Engineer: The target is a cupredoxin domain-containing protein from Microvirga, possibly just one domain of it: MRTFTGRLTACLLATGIGGPTMAQTVSPGPSGAVTPVEIAAETINGDLRCRPPRARLPAEERLELRVVNSSERPVAFAAPKFFNASQIVESGGFTWDIAQDRFVVAPRSTVWVRLQSPVPGEYYYSCFEQGQIPTDSTSGFLIVVPAAR

The starting antibody Fv, with each chain numbered sequentially, is: VH: DVQLQESGPSLVKPSQTLSLTCSVTGDSITRGVWSWIRKFPGNRLEYMGYVEFDGVTNYNPSLKSRISITRDTSKNQYYLDLNSVTTEDTATYYCANITRGYWGQGTLVTVSA VL: DIVLTQSPATLSVTPGNSVSLSCRASQSVSNRLHWYQQKSHESPRLLIKYASKLVSGIPSRFSGSGSGTDFTLSINSVETEDFGMYFCQQSKNLPVTFGGGTKLEIK

Here is the predicted structure of the unmutated complex.
Amino acid sequence: MRTFTGRLTACLLATGIGGPTMAQTVSPGPSGAVTPVEIAAETINGDLRCRPPRARLPAEERLELRVVNSSERPVAFAAPKFFNASQIVESGGFTWDIAQDRFVVAPRSTVWVRLQSPVPGEYYYSCFEQGQIPTDSTSGFLIVVPAAR
Amino acid sequence: DVQLQESGPSLVKPSQTLSLTCSVTGDSITRGVWSWIRKFPGNRLEYMGYVEFDGVTNYNPSLKSRISITRDTSKNQYYLDLNSVTTEDTATYYCANITRGYWGQGTLVTVSA
Amino acid sequence: DIVLTQSPATLSVTPGNSVSLSCRASQSVSNRLHWYQQKSHESPRLLIKYASKLVSGIPSRFSGSGSGTDFTLSINSVETEDFGMYFCQQSKNLPVTFGGGTKLEIK
């Protein structure tokens, strides 16, 4: 797994600050149902695009956010209000720095975050190539809706 | 309707810090990228830097040791501090969101003894 | 830094004639080249984004073309309101850079 630069803070989740749940030896046995939600970064005609621009997900449920980088370049992903309002359970495929409201996904790689989603709302996200200014094509919303009863 | 408005002093002495405020209405600075740009006498434009929706900054390397861009999301404002100014920093300063085409009216700052 | 070189520095034109303004980049910026107009005592106004995409509300007499390193802004049948400065700007690499500008003035 490639590590990326772009974090301003050297806050490592494995420093003992990230809490026991981030480094926990969760048994590989059965776990509860986990709803996958995917944001994909891809290059179209030389431009990075992040999809979907409006990703729907249930509120206050355990789910797995996947960020898929199918491009040849490192991609930063940021969703500060979403992550700060969520309960992070575990994550993989990247060096976590949630306090900087972003992490970097290696070229042609998939990373994931398992979390309890927040209350209903619209939560801005951006995914953009490092070294380039973010644009509207590299941003969107995580649309958290009330869960079905 | 989005409006950006610069405010701050119009005259700063050499070696002091130039401090400007951008007040944003009609959109939230917690979305997108918010920039400072200056225009020198003679019509040369320089992109100074930006703050992202999440507070991360990127600065023009030519200003790296002198520039700071900060924000207050509760006031929907972001700020420019440029340290150790000289007469070469005399310019019209703009706040802008260039990816959405929003620009302030600009404020002339003169650096003079 | 990517240097954008605009030419000519000044272009004098009689209203009704058409003009083209050049912007050359020191290295490829793909299509991430944008055009601004700035009239006296006004803020820059975005005209064209991504080399050729006309911004909503900008008159159709403006158009852009090019990719890579060589870009053109065209104004078909210049009107008196079009006089002023024109700048190109690239967003391919940080830092964002601007061209030196072309002054469009009445002949």

Which site are we looking at?

Analyst: A surface of strands bearing Arg102, Tyr124, Glu129 and Phe141, with helical Pro80 and Lys81 and a loop from Gly131 to Ser137. The starting antibody has no reliable placement on the target. All structures and binding outcomes here come from computation, not measurement.

Engineer: What does heavy G32A + light L94D do?

Analyst: Computed binding goes down. The mutant adds a methyl group in CDR-H1 and a charge in CDR-L3, but like the start it has no dependable pose, so contacts cannot explain the drop.

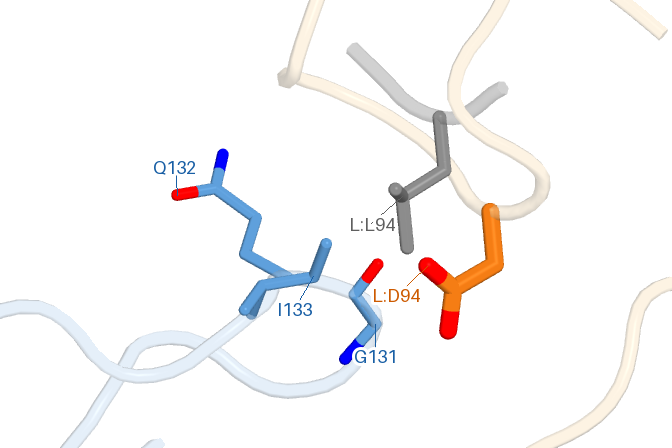
Light L94D near target Gly131, Gln132 and Ile133, with the old side chain gray, the new one orange and target residues blue. The close-ups each come from a single predicted structure, whose polar contacts are dashed; the text goes by what most predictions agree on, which may be fewer bonds.

Engineer: And heavy E52F + D54H?

Analyst: This mutant is predicted to bind more weakly than the start. CDR-H2 gives up its acids at these positions for rings, and the pose remains undefined.

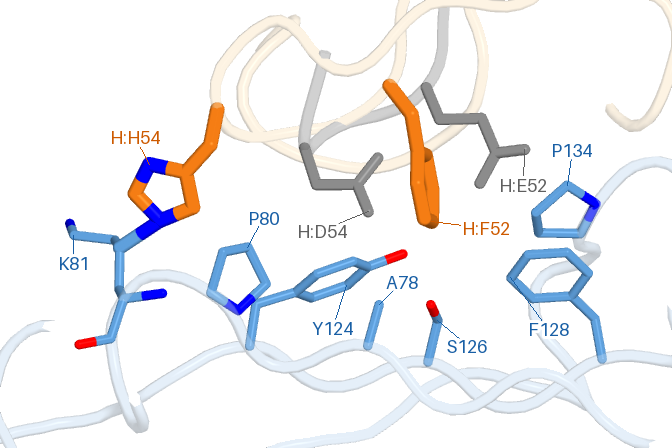
Heavy E52F + D54H near target Pro80, Tyr124, Phe128 and Pro134.

Engineer: How about heavy G32Y + light S30R?

Analyst: Computed binding goes up, making this the best design so far. A credible pose appears. Heavy Tyr32 lies against target Tyr124 and makes a backbone hydrogen bond to it. Light Arg30, in CDR-L1, forms a salt bridge with target Glu129, despite the like charge of target Arg73 nearby. Added aromatic surface and charge pairing may both help.

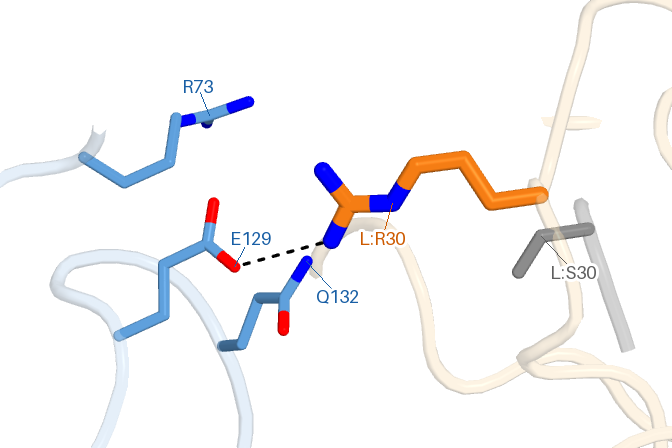
Light S30R near target Arg73, Glu129 and Gln132.

Engineer: From there, heavy R31I + light R32A?

Analyst: Computed binding holds about level, so neither substitution is kept. Heavy Ile31 covers target Tyr124 and Phe141 as arginine did. Light Ala32 cannot make the arginine's hydrogen bond to target Gln132, and heavy Thr30 lets go of target Lys81. Either these losses matter little or the isoleucine offsets them.

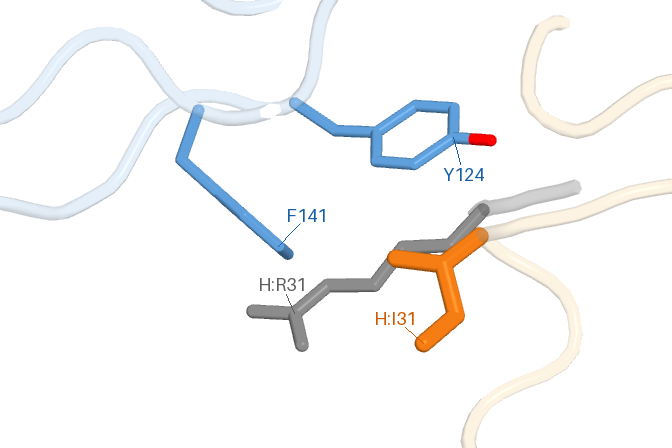
Heavy R31I near target Tyr124 and Phe141.

Engineer: What about heavy Y32F + light L94Y?

Analyst: It is predicted to bind more weakly. Heavy Phe32 keeps the backbone bond but shifts its packing from target Tyr124 to Asp136, a poorer partner for a nonpolar ring. Light 94 trades packing on target Gly131 for a backbone bond there and contact with Ile133. Heavy Thr30 and Phe53 lose target Lys81 and Ala78 respectively, so the rearrangement may cost more than it gains.

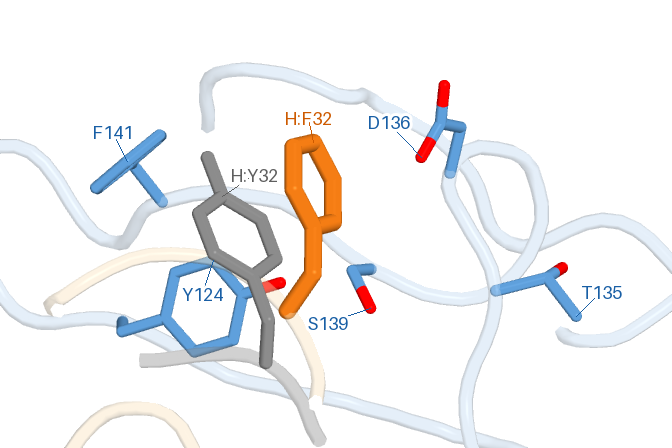
Heavy Y32F near target Tyr124, Thr135 and Asp136.

Engineer: Heavy Y32R + F53I?

Analyst: Computed binding goes down sharply, and the pose becomes uncertain. Tyr32 rested on target Tyr124, while Phe53 in CDR-H2 spanned target Ala78, Pro80, Tyr124 and Ser126. Removing both rings probably strips this largely nonpolar patch of its cover.

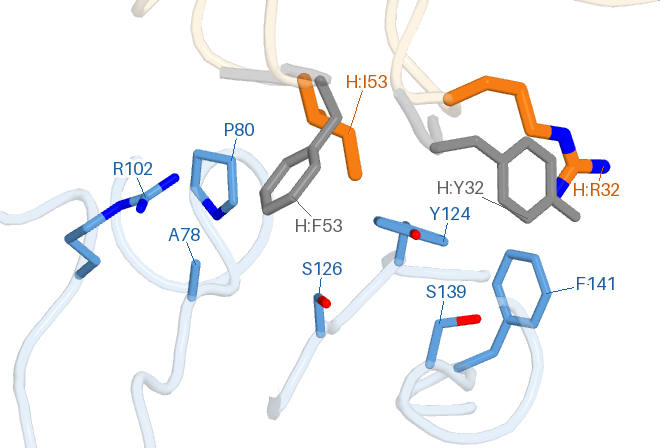
Heavy Y32R + F53I laid onto the earlier design's pose, near target Ala78, Pro80, Tyr124 and Ser126.

Engineer: What happens with heavy R31S + light L94S?

Analyst: Predicted binding is essentially unchanged, and the best design so far stands. Heavy Ser31 still meets target Tyr124 but not Phe141, and light Ser94 only grazes target Gly131. Heavy Val56 and light Tyr50 pick up target Gln100 and Thr135 respectively, perhaps compensating.

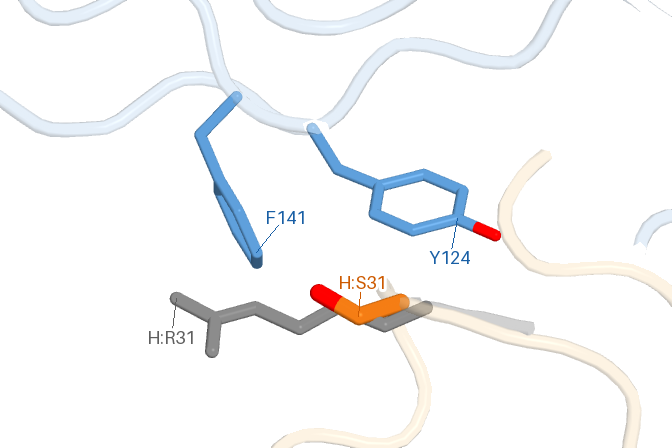
Heavy R31S near target Tyr124 and Phe141.

Engineer: And heavy V56T + light R30S?

Analyst: The mutant is predicted to bind more weakly, with no settled pose. Heavy Val56 in CDR-H2 leaned on target Arg102, and threonine is similar in shape but more polar. Light Ser30 cannot replace the salt bridge to target Glu129. Either change could be responsible.

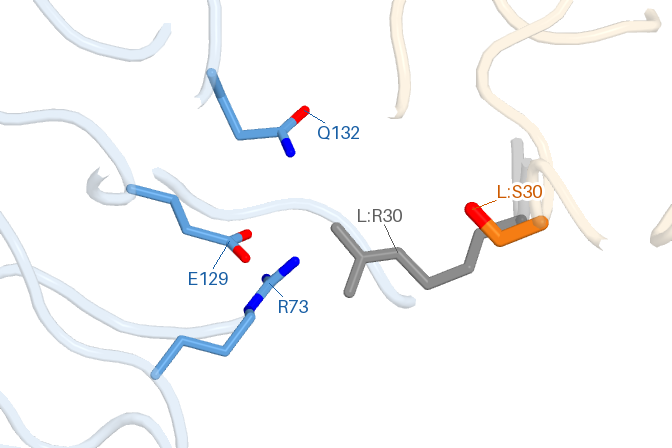
Light R30S near target Arg73, Glu129 and Gln132.

Engineer: Heavy D54E + light K92R?

Analyst: Computed binding goes down a long way, and no trustworthy pose remains. Heavy Asp54 sat against target Pro80 and paired with Arg102, while light Lys92 in CDR-L3 made a backbone hydrogen bond to target Gln132. Both substitutions preserve charge, so size or shape may be the difficulty.

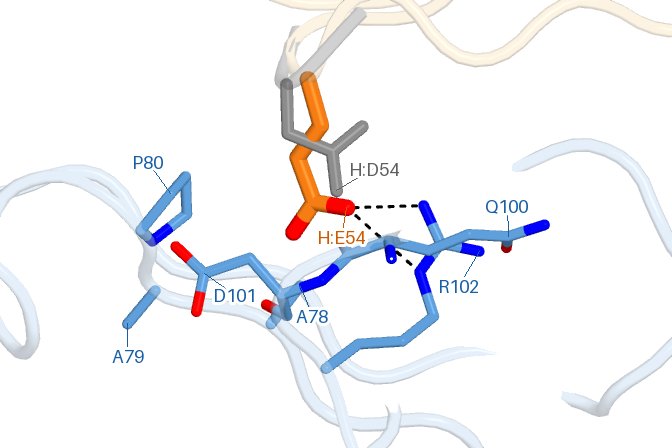
Heavy D54E near target Pro80, Asp101 and Arg102.

Engineer: What about heavy R31I + E52D?

Analyst: It is predicted to bind much more tightly and becomes the best design so far. The partners are unchanged, so contacts alone don't explain the gain: position 31 packs on target Tyr124 and Phe141, and position 52 bridges to target Arg102. Isoleucine may suit those rings better, and the shorter acid may hold its bridge with less flexibility. R31I also appeared in a neutral pair, but neither substitution is seen alone.

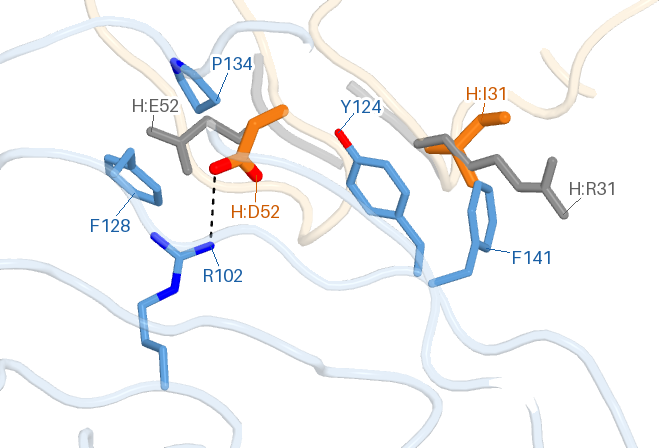
Heavy R31I + E52D near target Arg102, Tyr124 and Phe141.

Engineer: On that design, heavy F53I + light S91K?

Analyst: Computed binding goes down steeply, leaving no reliable pose. Isoleucine again replaces the flat ring over target Ala78, Pro80, Tyr124 and Ser126. Light Ser91 in CDR-L3 only brushed target Ile133, where a long, charged lysine may fit badly. Both F53I mutants fare poorly, though each carries another substitution.

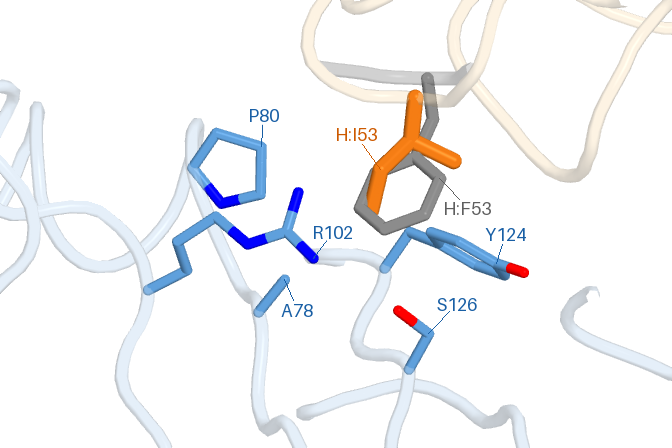
Heavy F53I near target Ala78, Pro80, Tyr124 and Ser126.

Engineer: Light N31T + V96L?

Analyst: This one is predicted to bind more tightly, and both substitutions enter the best design so far. Thr31 in CDR-L1 skims target Asp47, as asparagine did. Leu96 in CDR-L3 reaches target Ile133, where valine had no lasting contact. Heavy Thr99 also closes on Ile133, heavy Tyr32 gains target Asp136, and heavy Arg100 exchanges its salt bridge with Asp136 for packing. Better burial of Ile133 is a plausible cause.

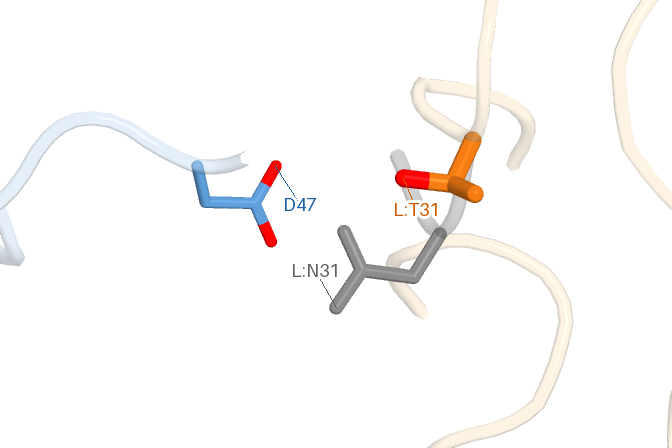
Light N31T near target Asp47.

Engineer: How does heavy T99R + light L94F fare?

Analyst: It is predicted to bind far more weakly, and its placement is uncertain. Heavy Thr99 in CDR-H3 nestled against target Ile133 and Thr135, and light Leu94 now lay against Gln132. Both replacements are bulkier and may crowd that target loop.

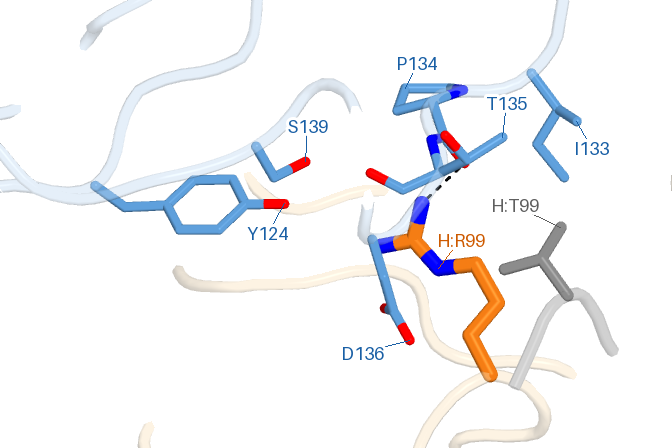
Heavy T99R near target Ile133, Pro134, Thr135 and Asp136.

Engineer: Heavy D54K + light R32Q?

Analyst: Computed binding goes down greatly. Heavy Lys54 touches target Asp101, formerly a like-charged neighbour, but forfeits the Arg102 salt bridge and Pro80 packing. Light Gln32 loses the hydrogen bond and packing with target Gln132, and heavy Tyr32 leaves target Asp136. Since light Arg32 was removed earlier in a neutral pair, the charge reversal is the likelier cause.

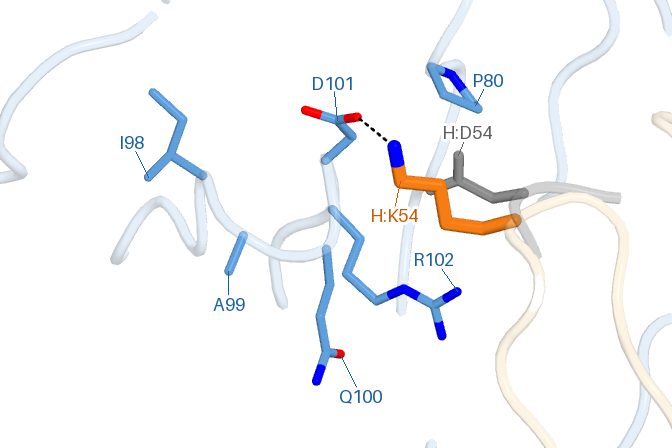
Heavy D54K near target Pro80, Asp101 and Arg102.

Engineer: And heavy Y32G + light R30G?

Analyst: The prediction is that it binds more weakly. Heavy Gly32 retains the backbone bond to target Tyr124 but loses the packing on Tyr124 and Asp136. Light Gly30 gives up target Glu129 and Arg73. Heavy Arg100 regains its bridge to Asp136, apparently too little to replace those side chains.

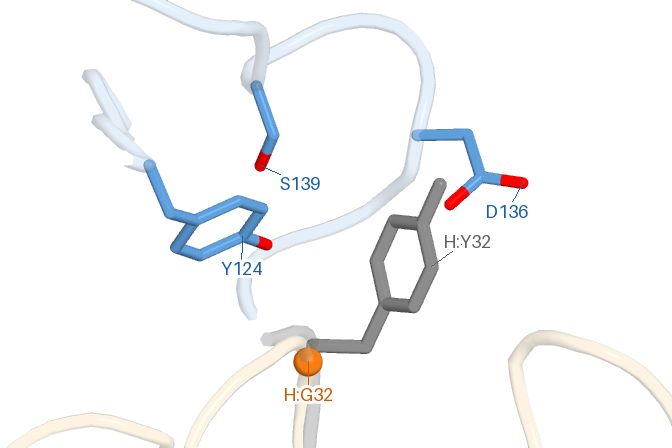
Heavy Y32G near target Tyr124, Asp136 and Ser139.

Engineer: What about heavy D52R + R100K?

Analyst: Computed binding goes down. Arg52 packs on target Phe128 and Pro134 but puts a positive charge beside Arg102, where aspartate made a salt bridge. Lys100 in CDR-H3 bridges to target Asp136, while heavy Thr99 and light Leu96 come off target Ile133. Repulsion and lost packing probably outweigh the new contacts.

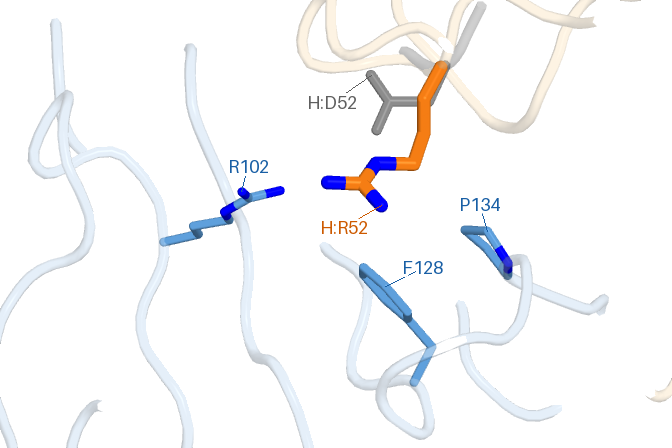
Heavy D52R near target Arg102, Phe128 and Pro134.

Engineer: Which design comes out best overall?

Analyst: The one with heavy R31I + G32Y + E52D and light S30R + N31T + V96L. It is predicted to bind far more tightly than the start, with a confidently modelled interface. Its sequence is: VH: DVQLQESGPSLVKPSQTLSLTCSVTGDSITIYVWSWIRKFPGNRLEYMGYVDFDGVTNYNPSLKSRISITRDTSKNQYYLDLNSVTTEDTATYYCANITRGYWGQGTLVTVSA VL: DIVLTQSPATLSVTPGNSVSLSCRASQSVRTRLHWYQQKSHESPRLLIKYASKLVSGIPSRFSGSGSGTDFTLSINSVETEDFGMYFCQQSKNLPLTFGGGTKLEIK

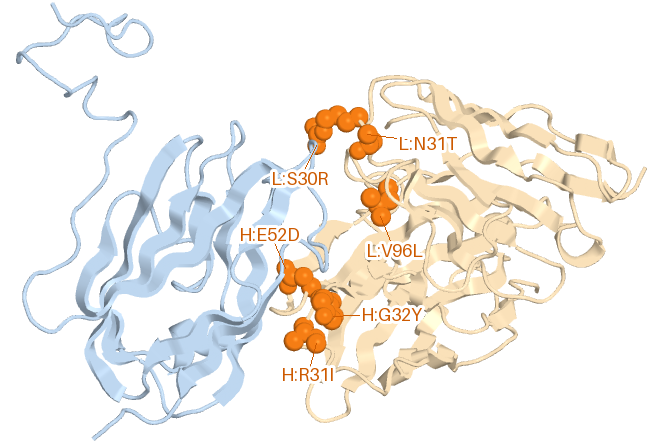
The whole final complex, with the target pale blue, the binder pale orange and side chains that differ from the start as orange spheres.

Engineer: So what does this target want from a binder?

Analyst: The predictions favor short acids at heavy 52 and 54 facing target Arg102, and aromatic cover over the Tyr124 patch from heavy Tyr32 and Phe53, with nonpolar Ile31 extending to Phe141. They also favor light Arg30 opposite target Glu129, and compact heavy Thr99 with light Leu96 around target Ile133. Heavy 31 and light 94 seem to tolerate a smaller residue.

They disfavor positive charge facing Arg102, loss of the rings at heavy 32 and 53, and bulkier residues at heavy 99 or light 91 and 94. Because every mutant pairs substitutions, each single-position preference remains an inference.